Biochemist: Which surface does this minibinder cover? The target is an Hpt domain-containing protein from Acidobacterium.

Target: MALDDEKLATIQIKLDAIWKASKPALLERLATLESSCGEWLDHPENEDARQTAHDAAHKLAGVLGTFGLARGSQIASEIERIVSTPGHEPLPQMPHLLAELREMIVVKQ

Starting binder: SIEESRAAATKNTKLVIELAAETIEVLAKTKPEEVPQTRKNFGAVVDMLSDGLPKEKRDALAKEFNDSADKVIEKAKQ

Modelled complex:
């Protein structure tokens, strides 16, 4: 039990270092999500934008989960769900979800 | 340069693969119900960090990740 706690603490230290190295790539993926969601909101018939948003949201949900950003992972999953439904009218909340997601990623040290 | 960026991506991806194995090993003993999602989450990081690499390199790193995770999960059953 004490050894397991010490190992988990060491793993967390390593995760923090990997987060710092990964943040630029993660921000690029977020920019892709923002751009594709913006295009889809303006042109809901743009299937390429919808698929790009879906892919980016799916991947972000897993990455954010790995780094302990549970709320960010939940937001990314919600965006993924929204863009998974062909013909669905884009939700008015989408810009707010994207802004909250960006804030969470940016403020994590 | 492209070569420097690819070397850094490979190095960082391998670090994540090692960390994933360490994490899954601990969880398999303490919180085994979290292992499937944790493996999926680490797989997403491997995918993100290797995204800019040539396909053959991406496939090799993905195989390395899955082999390493499989090995640790199987060991925990013994």
């Amino acid at each position: 039990m004490a050894l397991d706690d010490e190992k988990l603490a060491t793993i967390q230290i390593k995760l923090d270092a990997i987060w710092k190295a990964s943040k630029p790539a993660l921000l690029e993926r977020l920019a892709t999500l923002e751009s594709s969601c913006g295009e889809w909101l303006d042109h809901p018939e743009n299937e390429d934008a919808r698929q790009t948003a879906h892919d980016a949201a799916h991947k972000l949900a897993g990455v954010l989960g790995t780094f302990g950003l549970a709320r960010g992972s939940q937001i990314a999953s919600e965006i993924e769900r929204i863009v998974s439904t062909p013909g669905h009218e884009p939700l008015p909340q989408m810009p707010h979800l994207l802004a909250e997601l960006r804030e969470m990623i940016v403020v994590k040290q | 340069s492209i070569e420097e960026s690819r070397a850094a991506a490979t190095k960082n991806t391998k670090l994540v693969i090692e960390l994933a194995a360490e994490t899954i090993e601990v969880l398999a003993k303490t919180k085994p119900e979290e292992v499937p999602q944790t493996r999926k989450n680490f797989g997403a990081v491997v995918d993100m960090l290797s995204d800019g690499l040539p396909k053959e390199k991406r496939d090799a790193l993905a195989k390395e990740f899955n082999d390493s995770a499989d090995k640790v999960i199987e060991k925990a059953k013994q």

Structural biologist: It covers a helical surface, where the target's Ile11, Leu15, Ile18, Val63 and Phe67 offer hydrophobic contacts alongside the charged Lys14, Arg29 and Lys59. Every structure and every gain, loss or neutral effect here is computed, not measured.

Biochemist: What would you anticipate from replacing binder Thr10, which has no stable target contact, with Ile?

Structural biologist: Essentially no change in predicted binding. Ile makes no stable contact either, although binder Asp51 gains a salt bridge to target Arg29. The baseline, our best design so far, remains the starting sequence.

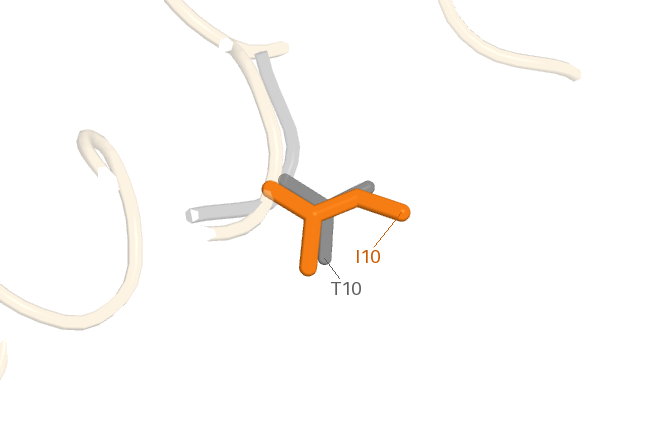
Thr10 to Ile, with the old side chain gray and the new orange; target residues, blue elsewhere, are too distant to draw. The close-ups each come from a single predicted structure, whose polar contacts are dashed; the discussion ignores those that don't recur across predictions.

Biochemist: Binder Leu19 touches target Ile11, Lys14 and Leu15. Binder Asn41 meets target Gly62, Gly65 and Thr66, with a backbone hydrogen bond to Thr66. Is Leu19 to Phe plus Asn41 to Lys beneficial, detrimental or neutral?

Structural biologist: Detrimental, the prediction says, with no reliable binding arrangement. Either larger side chain might crowd the interface, but this step cannot separate them.

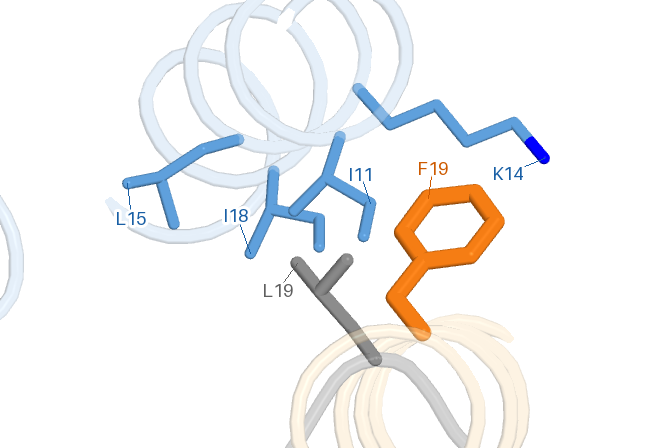
Leu19 to Phe, with target Ile11, Lys14, Leu15 and Ile18.

Biochemist: Binder Asp47 forms a salt bridge with target Lys59. How does Asp47 to Ser, together with Asn41 to Ser, alter recognition?

Structural biologist: Predicted recognition worsens, and the binder's placement becomes uncertain. Losing the charge, Asn41's fit or both could be responsible.

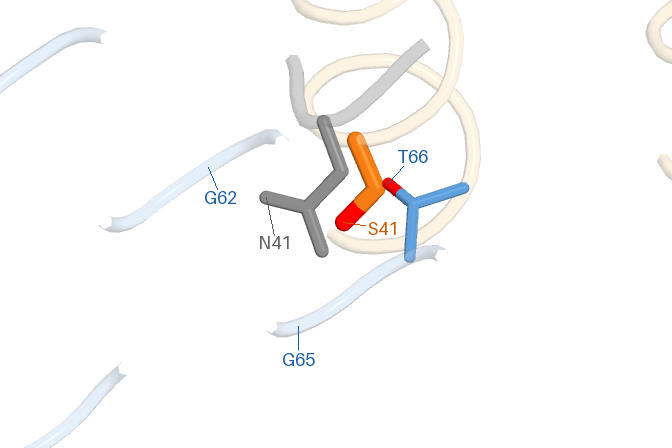
Asn41 to Ser, with target Gly62, Gly65 and Thr66.

Biochemist: Does changing only that salt-bridging residue, Asp47 to Thr, do anything?

Structural biologist: Yes, it weakens predicted binding, and no dependable complex emerges. Neutral Thr cannot form a salt bridge, which suggests that the charge matters.

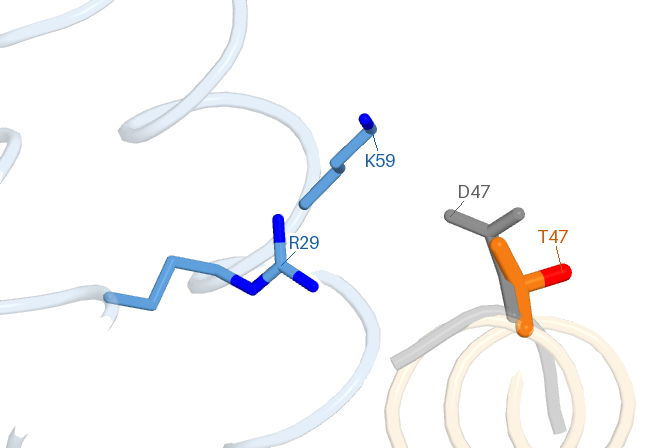
Asp47 to Thr, with target Arg29 and Lys59.

Biochemist: Binder Ala44 rests against target Gly62. What would you expect from Ala44 to Glu?

Structural biologist: A predicted decline, with the binding geometry unresolved. Glycine lets a neighbouring helix approach closely, probably leaving too little room for Glu.

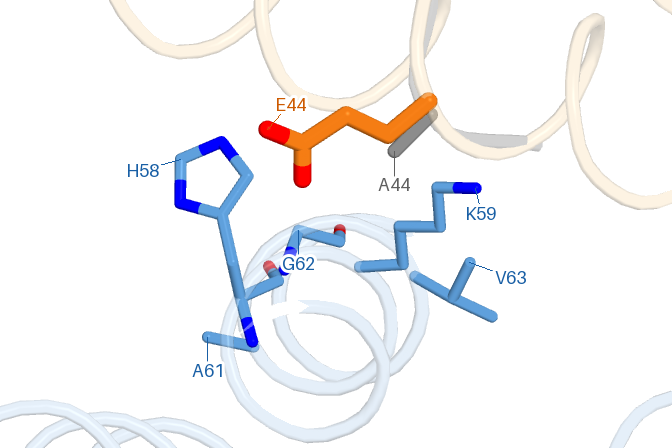
Ala44 to Glu, overlaid on the earlier pose, with target His58, Lys59, Ala61, Gly62 and Val63.

Biochemist: Binder Leu49 lies against target Ser22. How would you label Leu49 to Glu?

Structural biologist: Beneficial in the prediction, so it enters the baseline. Glu hydrogen-bonds to Ser22, and a polar partner plausibly suits that hydroxyl better. The gain comes despite binder Glu22 losing its salt bridge to target Lys14, and binder Asn41 its packing against target Thr66.

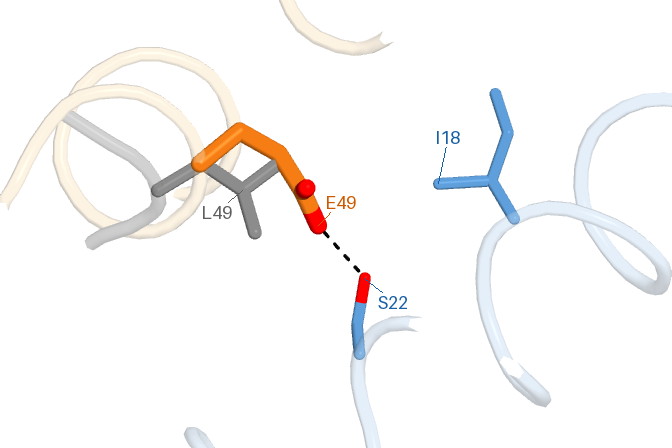
Leu49 to Glu, with target Ile18 and Ser22.

Biochemist: Binder Asp47 now pairs with both Arg29 and Lys59 on the target. How does Asp47 to Glu affect recognition?

Structural biologist: Modelled recognition is about the same, so Asp stays. Glu keeps only the Lys59 bridge, suggesting that negative charge matters more than exact length.

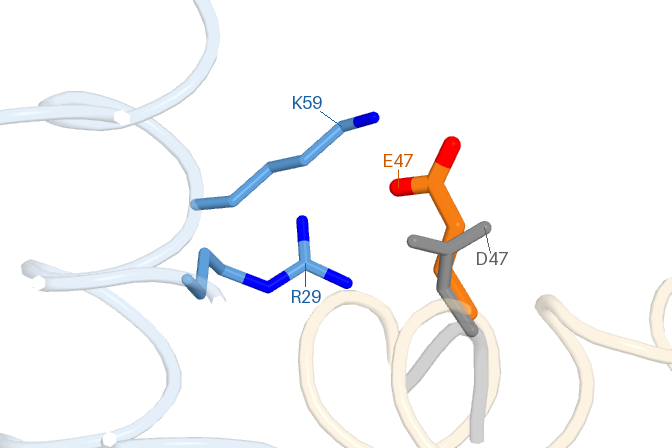
Asp47 to Glu, with target Arg29 and Lys59.

Biochemist: Binder Asn12 only grazes target Ala21. Does Asn12 to Leu do anything to binding?

Structural biologist: Yes, it strengthens predicted binding and is carried forward. Leu settles against target Ile18 and Ala21, probably extending the buried hydrophobic surface.

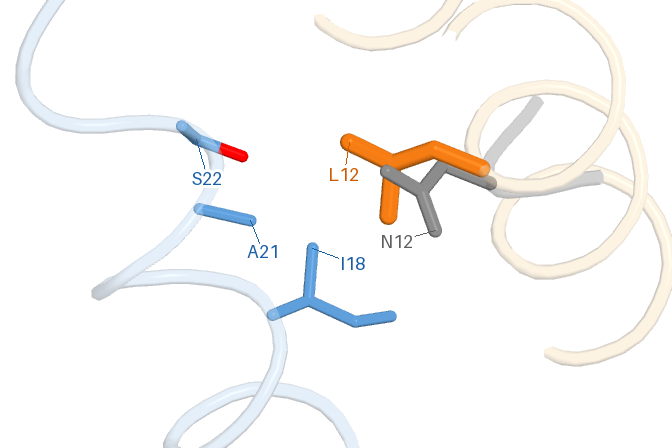
Asn12 to Leu, with target Ile18, Ala21 and Ser22.

Biochemist: Binder Val26 contacts target Asp4, Lys7 and Leu8. What do you anticipate from Val26 to Tyr?

Structural biologist: A predicted improvement, which joins the baseline. Tyr has the same partners, while binder Thr30 loses contact with target Asp4. The ring may cover the patch more fully, but the contacts alone don't explain the gain.

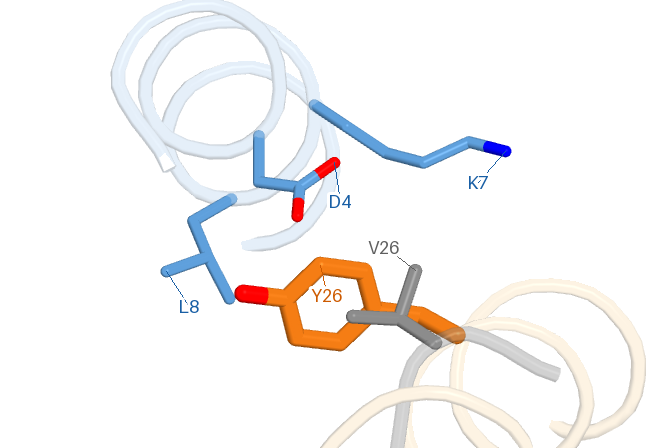
Val26 to Tyr, with target Asp4, Lys7 and Leu8.

Biochemist: The binder's own Leu15 brushes target Ile18, and its Ala44 still meets target Gly62. Which label fits Leu15 to Asp with Ala44 to Ser?

Structural biologist: Beneficial, as computed, and both replacements are kept. Their contacts stay the same. Asp might suit an exposed position near target Lys14, and Ser is small enough for a close approach, but neither can be credited alone.

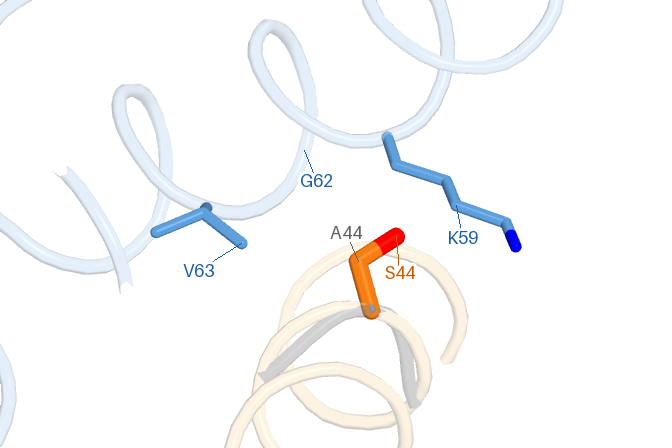
Ala44 to Ser, with target Lys59, Gly62 and Val63.

Biochemist: Binder Glu49 touches and hydrogen-bonds to target Ser22. How does Glu49 to Arg alter recognition?

Structural biologist: Predicted recognition is essentially unchanged, and Glu stays. Arg touches Ser22 without the hydrogen bond, and binder Leu12 loses contact with target Ile18. Position 49 therefore seems to favor a long polar residue, without requiring that bond or a particular charge.

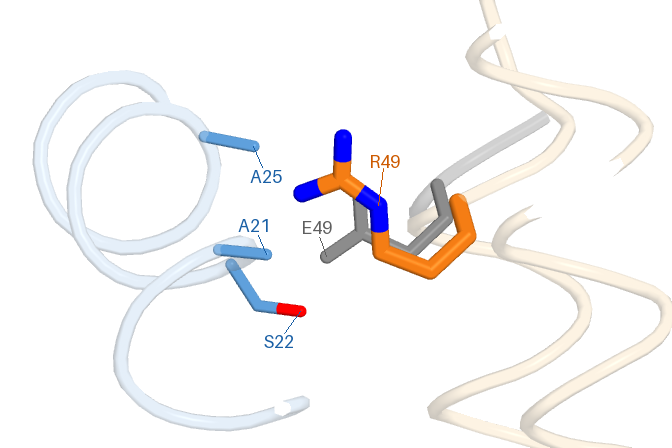
Glu49 to Arg, with target Ala21, Ser22 and Ala25.

Biochemist: Binder Asp15 hardly reaches target Ile18. Does Asp15 to Tyr make any difference?

Structural biologist: Yes, it greatly weakens predicted binding, even though Tyr packs against target Lys14 and Ile18. Losing a negative charge near that lysine, or adding bulk, may outweigh the extra contact.

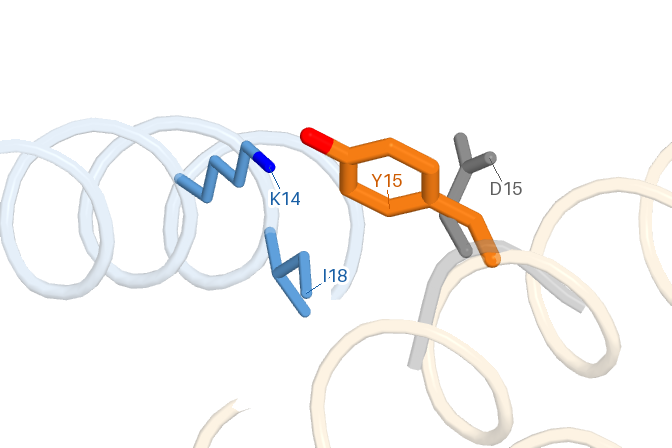
Asp15 to Tyr, with target Lys14 and Ile18.

Biochemist: Binder Leu12 sits against target Ile18 and Ala21. What would you expect from Leu12 to Phe?

Structural biologist: A decline in predicted binding. Phe keeps both partners, and binder Thr23 gains contact with target Ile11, so the contacts offer no clear explanation. Perhaps the rigid ring fits less comfortably.

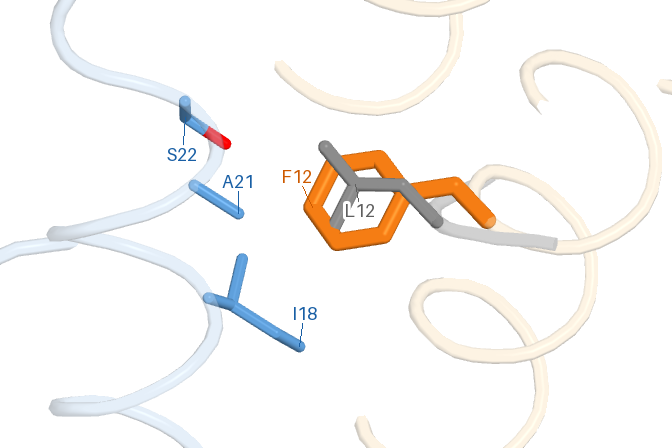
Leu12 to Phe, with target Ile18, Ala21 and Ser22.

Biochemist: In this baseline, binder Glu22 again forms a salt bridge with target Lys14. Is Glu22 to Gln beneficial, detrimental or neutral?

Structural biologist: Neutral in the prediction, so Glu remains. Gln hydrogen-bonds to the same lysine, apparently an adequate substitute.

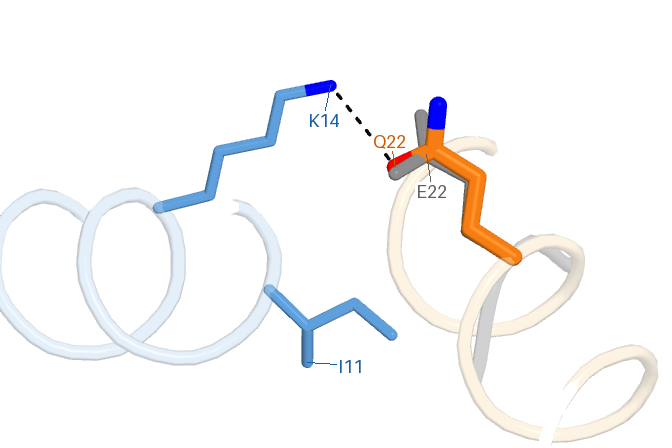
Glu22 to Gln, with target Ile11 and Lys14.

Biochemist: Binder Leu19 now nestles among target Ile11, Lys14, Leu15 and Ile18. How does Leu19 to Met change recognition?

Structural biologist: Predicted recognition worsens sharply. Met loses Ile11 while keeping the others. Both side chains are hydrophobic, so leucine's branched shape probably matters.

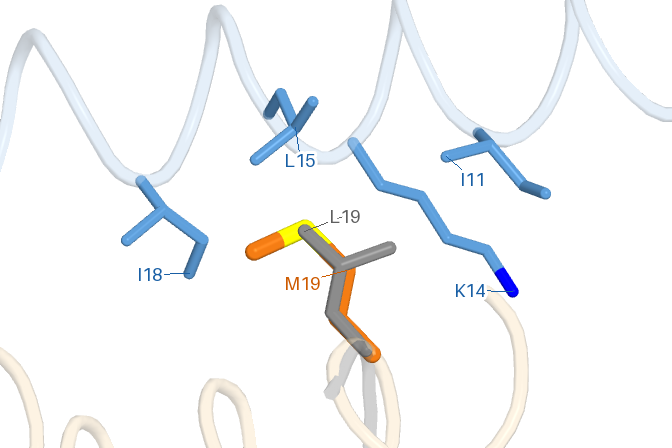
Leu19 to Met, with target Ile11, Lys14, Leu15 and Ile18.

Biochemist: Back at the binder's contact with target Ile18 and Ala21, does Leu12 to Asp do anything?

Structural biologist: Yes, it weakens modelled binding. Asp makes no lasting contact, and binder Glu49 loses its packing against target Ser22. A short, charged side chain is probably a poor match for this nonpolar patch.

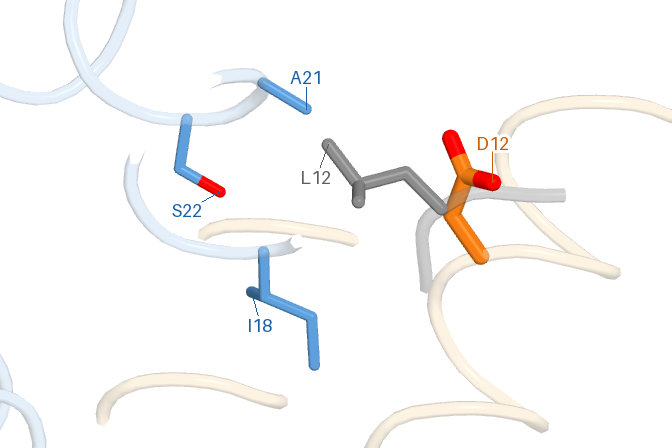
Leu12 to Asp, with target Ile18, Ala21 and Ser22.

Biochemist: Binder Leu19 occupies its hydrophobic site, while binder Asn41 meets target Gly62 and Thr66 and retains its backbone hydrogen bond. What do you anticipate from Leu19 to Glu with Asn41 to Leu?

Structural biologist: A large predicted decline, with no trustworthy placement of the binder. Burying a charge at position 19 could be costly, as could losing the polar side chain at 41. This step isolates neither.

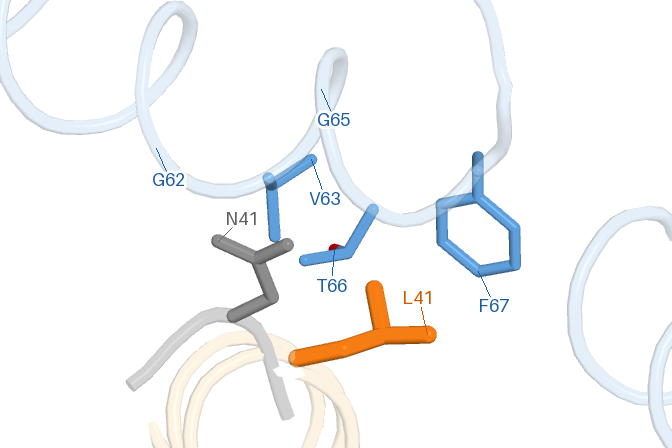
Asn41 to Leu, with target Gly62, Val63, Gly65, Thr66 and Phe67.

Biochemist: Binder Glu25 just skims target Lys7. How would you label Glu25 to Asp?

Structural biologist: Neutral, as computed, and the baseline holds. The shorter Asp has no persistent contact, suggesting that this peripheral touch contributes little.

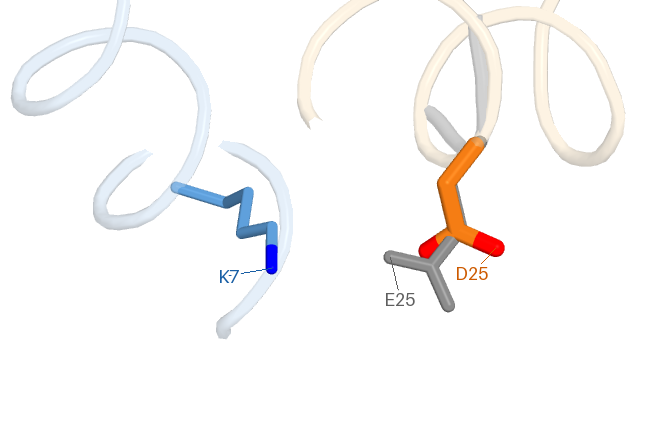
Glu25 to Asp, with target Lys7.

Biochemist: How does Leu19 to Phe alone alter recognition, at the binder's contact with target Ile11, Lys14, Leu15 and Ile18?

Structural biologist: Predicted recognition becomes far worse, and the complex is too uncertain to assign contacts. As with Met, being hydrophobic seems insufficient, and the ring may be too bulky.

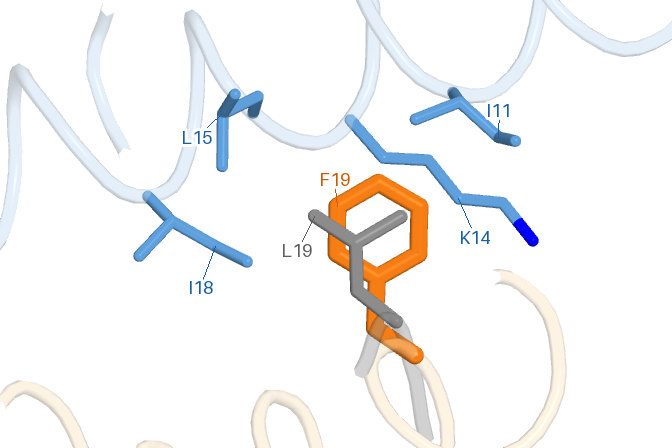
Leu19 to Phe, with target Ile11, Lys14, Leu15 and Ile18.

Biochemist: Which design comes out best overall?

Structural biologist: The one carrying Asn12 to Leu, Leu15 to Asp, Val26 to Tyr, Ala44 to Ser and Leu49 to Glu. It is predicted to be far better than the start, with a confidently modelled interface.

Its sequence is: SIEESRAAATKLTKDVIELAAETIEYLAKTKPEEVPQTRKNFGSVVDMESDGLPKEKRDALAKEFNDSADKVIEKAKQ

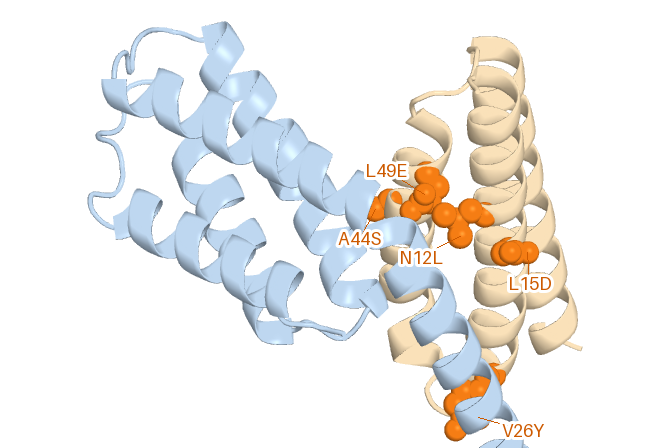
The final complex, with the target pale blue, the binder pale orange and the side chains that differ from the start as orange spheres.

Biochemist: So what does this target want from a binder?

Structural biologist: On the binder's first helix, the predictions favor Leu19 among target Ile11, Lys14, Leu15 and Ile18, and Leu12 against target Ile18 and Ala21. They also favor binder Tyr26, which in the final model covers target Asp4, Leu8 and Ile11. Either Glu or Gln at binder position 22 can partner target Lys14.

On the second helix, they favor an acidic residue at 47 facing target Lys59, and a long polar residue at 49 beside target Ser22. A small residue at 44 suits target Gly62, though the gain with binder Ser44 is seen only together with Asp15. Binder Asn41 is worth keeping, but its replacements all come paired with others. Binder Val16, Phe42, Val45 and Met48 supply further packing, with alternatives untested.

The predictions argue against Met or Phe at binder position 19, Phe or Asp at 12, Tyr at 15, Glu at 44 and removing the charge at 47. They favor matching each patch's shape and polarity over simply adding bulk or contacts.